# Designing a minibinder against a YmaF family protein

Target, a YmaF family protein from Bacillota: MPENAEEPGPALKQAEELYRIHVHAQTGATSVAAGHVHMHPGVSGAAQGRGASHYHRLWGATTYNDGHFHTYNGQTGPAELLGDGYHTHYFRFDTSYNEGHDHVLAGFVEPVREMPG

Starting binder: VRLYFENSFRPKNEKDARRWLRIYKSQARAVREAGGRARLSVYLEGDRYVQEVEFELPNSPYPDHRIRV

All structures and effects described here were computed from models of the binding interface, and none was measured.

## Contacts around target Tyr64 and Val43

The first design was F9I+D16R+L57F. Binder Phe9 and Asp16 had rested against target Tyr64, Asp16 also against Phe69, and binder Leu57 against target Ala25 and Val43. It ranked lower than the starting binder, which remained the parent. No reliable pose emerged, so contacts could not explain the loss.

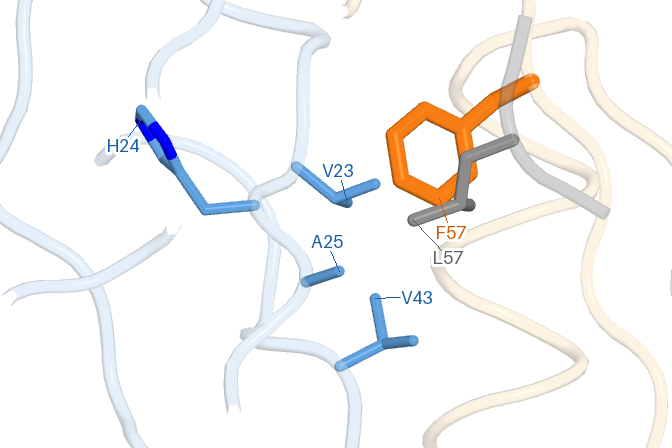
L57F, with the old side chain in gray, the new one in orange, and target Val23, His24, Ala25 and Val43 in blue. Here and below, any dashes link polar atoms that lie close in one sampled model; the text follows the consensus of the predictions, so the two can differ.

In N13F+R19K+Q27A, binder Asn13 had hydrogen-bonded to target Tyr64, Arg19 had touched target Phe69, and Gln27 had bonded to the backbone of target Val43 and Trp59. The design was predicted to bind more weakly. Its placement was uncertain, although alanine's side chain cannot make glutamine's hydrogen bonds.

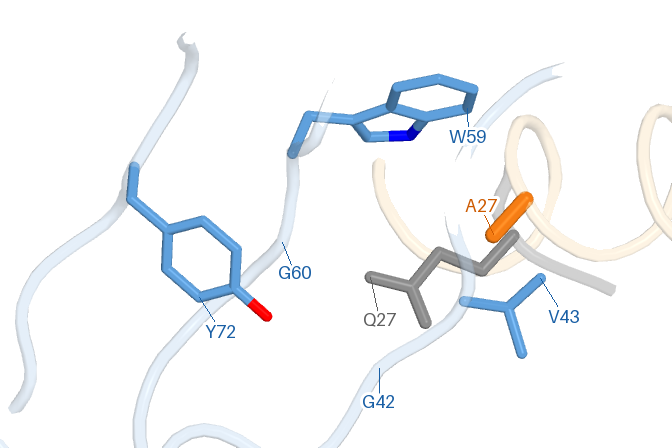
Q27A beside target Gly42, Val43 and Trp59.

F9H+Q27R revisited the binder's ring on target Tyr64 and its amide between target Val43 and Trp59. The pair was expected to reduce affinity. Arginine may be too long for glutamine's site, but there was no dependable pose to check.

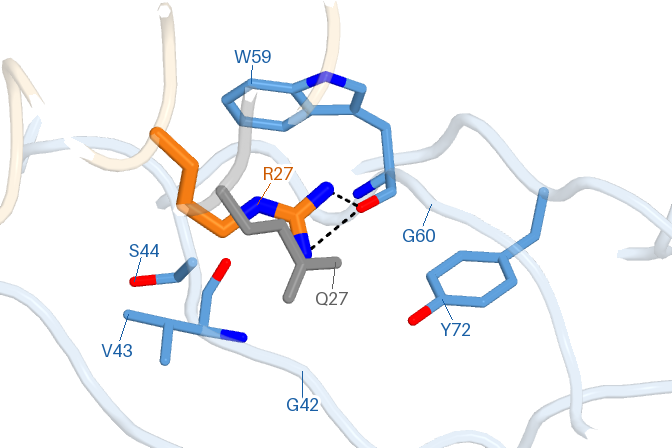
Q27R beside target Val43, Ser44 and Trp59.

Next came D16L+A30D+N59L. Binder Asp16 had touched target Tyr64 and Phe69, Ala30 had grazed the surface around target Val23 and Trp59, and Asn59 had hydrogen-bonded to target Glu114. These substitutions were predicted to be deleterious. The modelled complex was too uncertain to show why.

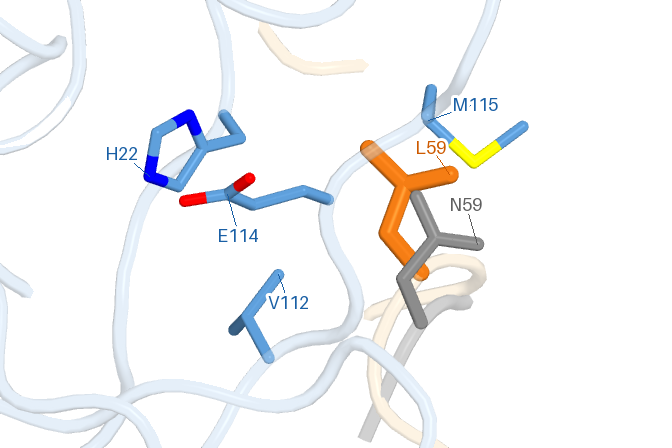
N59L near target His22, Val112 and Glu114.

## Helix 1 and the neighboring strand

P11A+S26E+E54D changed two binder residues without lasting target contacts, plus Ser26, which had hydrogen-bonded to target Trp59. Predicted to bind more tightly, it became the parent. Glu26 kept the Trp59 interactions and added a salt bridge to target Arg57, while binder Leu3 reached target Pro41. The charge pair plausibly helped, though it was not tested alone.

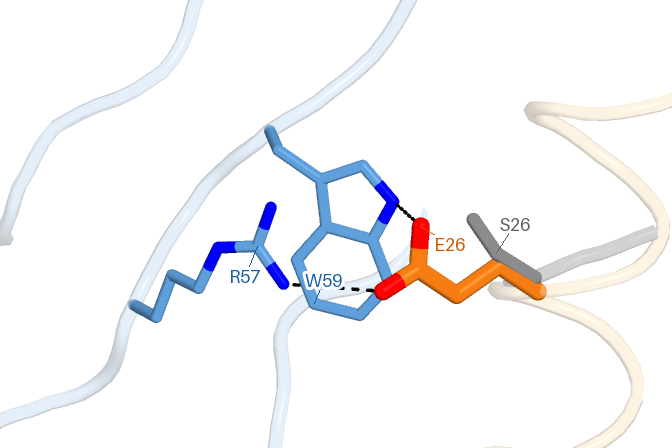
S26E with target Arg57 and Trp59.

In W20M+V31S+P61E, binder Trp20 had bonded to the backbone of target Thr62 and touched Phe69, while Val31 and Pro61 had met target Val43 and Tyr86, respectively. The combination was predicted to be neutral and was not kept. Met20 lay against target Ala61, Tyr64 and Phe69, and Glu61 hydrogen-bonded to target Tyr86. These gains may have offset Ser31's thinner contact and the loss of the Glu26 salt bridge and binder Tyr24's hydrogen bonds.

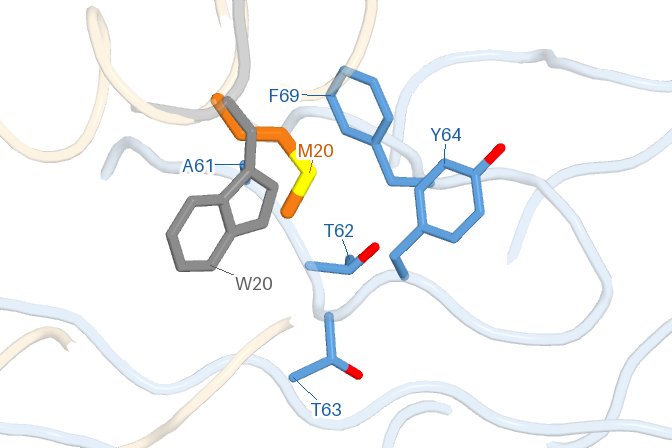
W20M among target Ala61, Thr62, Tyr64 and Phe69.

F5L+F9N removed two rings from binder strand 1: Phe5 on target Pro41, and Phe9 on target Tyr64 and Phe69. It ranked far lower than the parent. Leu5 still touched Pro41, whereas Asn9 bonded to the Tyr64 backbone but no longer reached Phe69, and binder Asn13 lost its bond to Tyr64. A small amide may have covered this aromatic patch poorly.

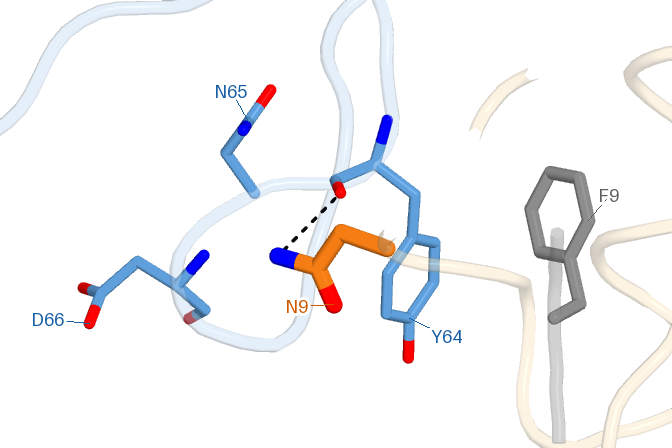
F9N near target Tyr64, Asn65 and Asp66, with the old binder overlaid on the new pose.

Y24L+E26T+A30M altered the binder helix. Tyr24 had bonded to the backbone of target Pro41 and Ala61, Glu26 had engaged target Arg57 and Trp59, and Ala30 had made only glancing contacts. The set was predicted to be harmful. Leu24 made no lasting contact and Thr26 merely leaned on Trp59. New contacts, including Met30 on target Gly45, apparently did not make up for the lost polar interactions.

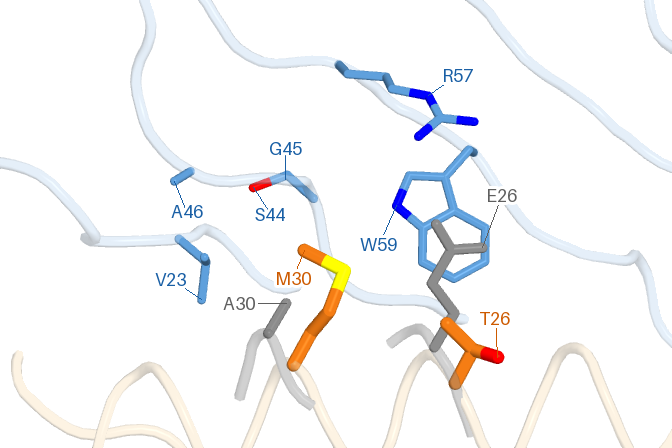
A30M and E26T near target Gly45, Arg57 and Trp59.

F5L+N7V+W20M combined two earlier substitutions with a new one. Binder Phe5 had touched target Pro41, while Asn7 and Trp20 had bonded to the backbone of target Tyr64 and Thr62, respectively. This design was expected to enhance affinity and became the parent. Strand 1 changed partners: Leu3 met target Ala25 and Glu110, Leu5 target Gly42, Val7 target Pro41, and Ala11 target Tyr64. Met20 again spanned target Ala61, Tyr64 and Phe69. Better nonpolar fit probably outweighed the lost hydrogen bonds. The result also made F9N the likelier liability in F5L+F9N.

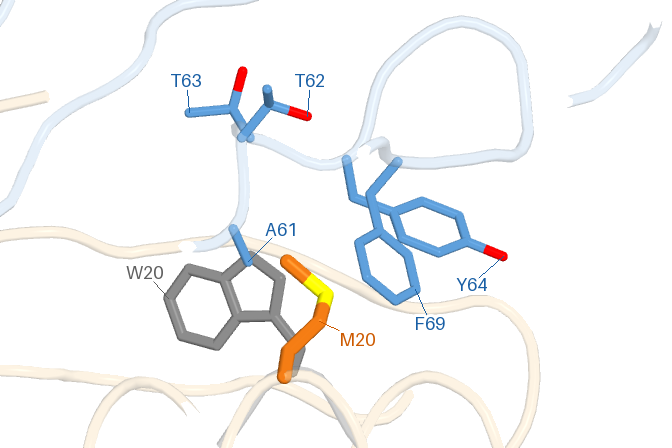
W20M facing target Ala61, Tyr64 and Phe69.

## The helix ends and the loop near target Pro111

In A11K+D54E+P61A, binder Ala11 had touched target Tyr64, Pro61 had met target Tyr86 and Pro111, and Asp54 had lacked a regular partner. Much weaker binding was predicted. Lys11 left Tyr64, Ala61 kept only Tyr86, and the pose shifted, returning binder Leu3 and Leu5 to target Pro41. The two lost contacts may have helped hold the binder in register.

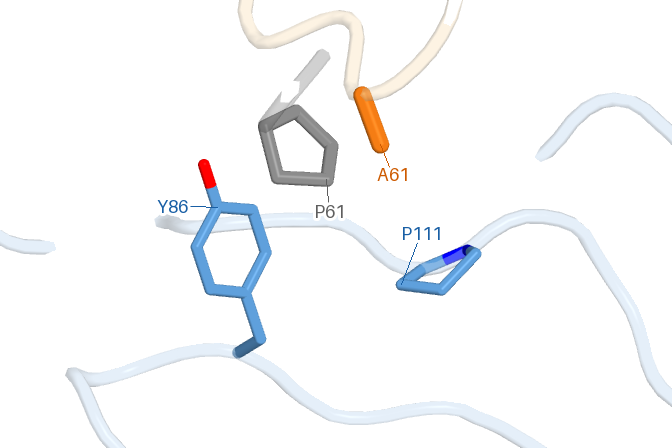
P61A with target Tyr86 and Pro111.

R10N+A34F+Y62L followed. Binder Arg10 had brushed target Tyr64, Ala34 had sat on target His22 and Val23, and Tyr62 on target Pro111. The design ranked far lower. Phe34 additionally reached target Ile21 and Ala46, but Leu62 lost Pro111 and the Glu26 salt bridge disappeared. Extra bulk may have disturbed the helix, or the loop may have needed its ring against proline.

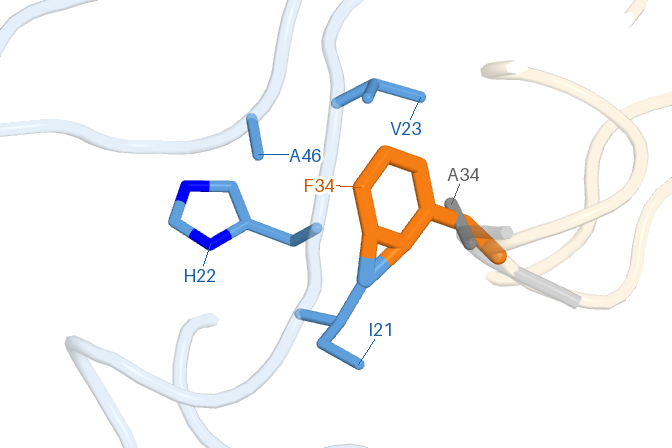
A34F beside target Ile21, His22, Val23 and Ala46.

E26Y+L57Q+V69A replaced the binder's partner for target Arg57, along with Leu57 on target Ala25 and Val43, and Val69 on target Thr27, Met39 and Pro41. It was expected to reduce affinity sharply. Tyr26 only rested on target Trp59, Gln57 moved to target His22, and Ala69 hardly reached the target. Losing a salt bridge and two largely nonpolar contact patches together was the likely cost.

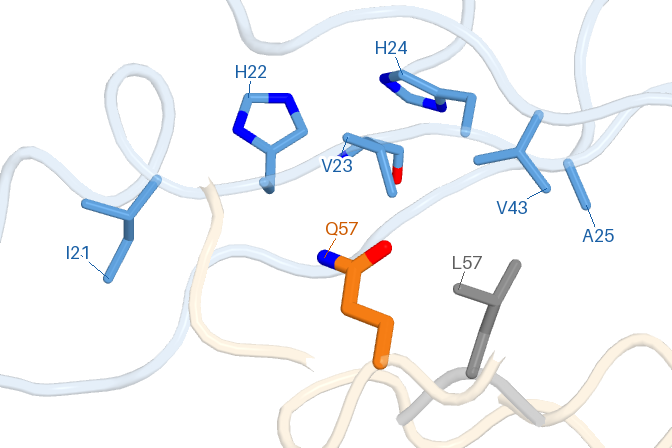
L57Q near target His22, Ala25 and Val43.

D16F+M20F+Y62F introduced three phenylalanines. Binder Asp16 had hydrogen-bonded to target Tyr64, Met20 had covered target Ala61, Tyr64 and Phe69, and Tyr62 had touched target Pro111. The trio was predicted to be strongly deleterious. Phe62 retained Pro111, but Phe16 could not form the hydrogen bond and Phe20 kept only Ala61. Two rigid rings a helical turn apart may have crowded a site that suited flexible methionine.

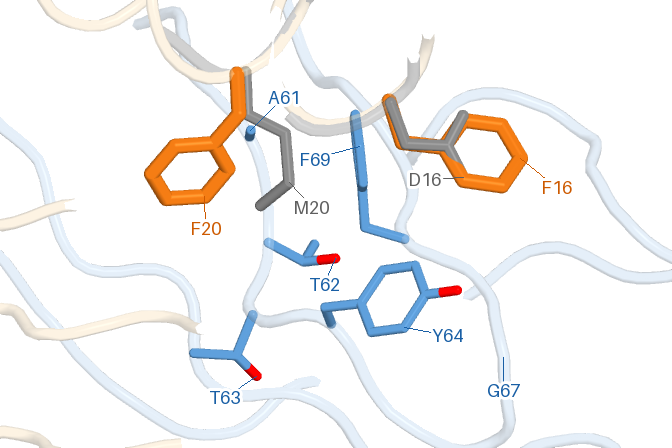
M20F and D16F by target Ala61, Tyr64 and Phe69.

## The binder's sheet and the helix's polar side chains

V1G+Q51L changed two binder strand residues, neither in sustained contact with the target. It was predicted to be beneficial and became the parent. The new residues also stayed off the target, but binder Phe9 gained contact with target Thr62, and Tyr24 with target Gly60 and Ala61. An indirect effect through the fold was possible, though the contacts did not establish one.

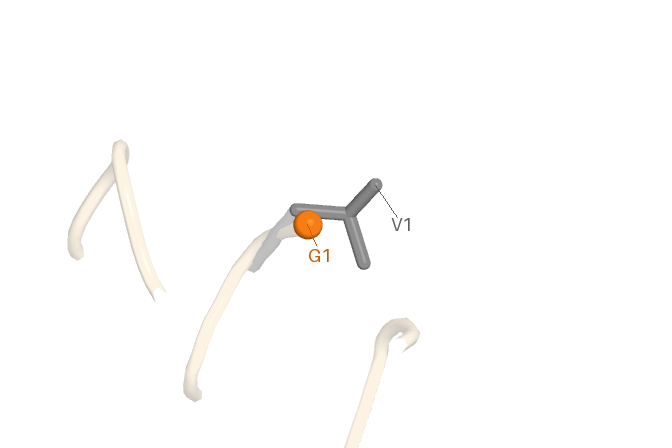
V1G, with no target residue near enough to draw.

In A11P+R19E+P63A, binder Ala11 had touched target Tyr64, Arg19 had lain on target Phe69, and Pro63 had been off the interface. The design was predicted to bind far more weakly. Glu19 kept Phe69 and Ala63 reached target Glu110, but Pro11 lost Tyr64 and strand 1 changed partners. The resemblance to the A11K design suggested that alanine helped seat this strand, although the charge reversal could also have mattered.

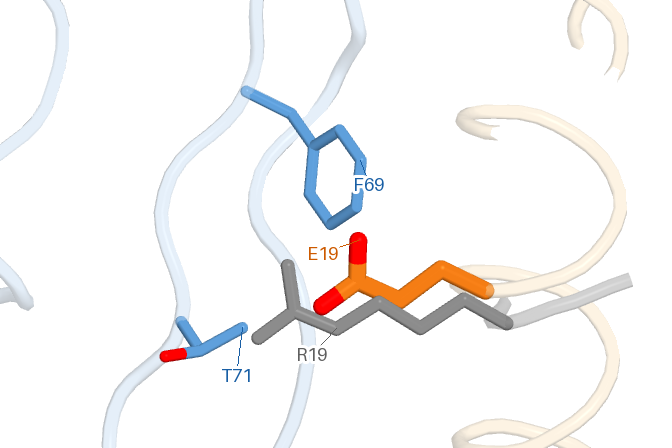
R19E beside target Phe69 and Thr71.

R19Q+E26I+Q27E changed binder Arg19 on target Phe69, Glu26 on target Arg57 and Trp59, and Gln27 on the backbone of target Val43 and Trp59. It ranked lower. All three positions kept their packing, but Ile26 lost the salt bridge and hydrogen bond, and Glu27 bonded only to Val43. Glutamine can both donate and accept hydrogen bonds, which probably suited this backbone site better than a carboxylate did.

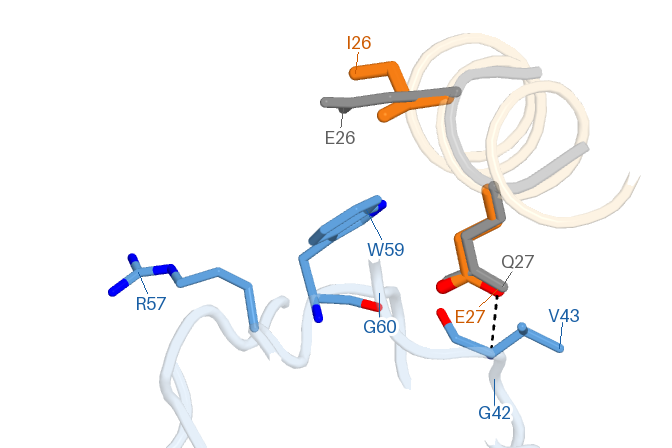
Q27E and E26I with target Val43, Arg57 and Trp59.

## The whole interface

The best design came from V1G+Q51L, building on P11A+S26E+E54D and F5L+N7V+W20M. It ranked far higher than the start, with a confidently predicted interface.

Final binder: GRLYLEVSFRAKNEKDARRMLRIYKEQARAVREAGGRARLSVYLEGDRYVLEVDFELPNSPYPDHRIRV

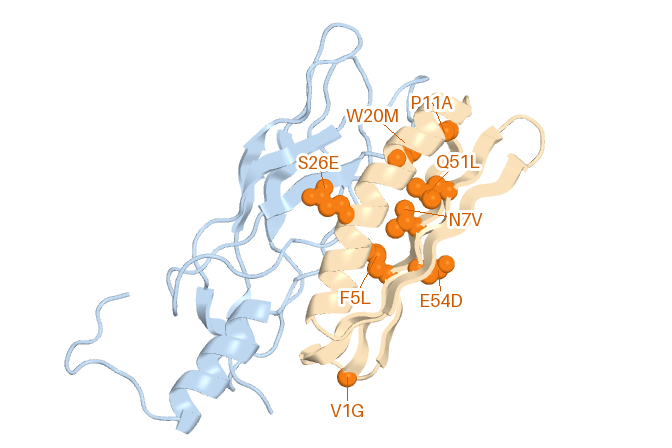
The final complex, with the target pale blue, the binder pale orange and side chains that differ from the start as orange spheres.

The predictions favored a binder helix with well-matched polar groups: Gln27 and Tyr24 bonding to the target backbone, Glu26 beside target Arg57 and Trp59, and Asp16 at target Tyr64. Around these, they favored moderately sized nonpolar side chains: Leu3, Leu5 and Val7 along strand 1, Met20 against the target's aromatic patch, Leu57 on target Ala25 and Val43, and Val69 by target Met39. They also favored keeping binder positions 11 and 34 small and retaining the rings of Phe9, Pro61 and Tyr62.

The predictions argued against replacing Gln27, adding phenylalanine at binder positions 16, 20 or 34, and making positions 9 or 57 polar. Because every design combined substitutions, each of these single-position preferences remains an inference.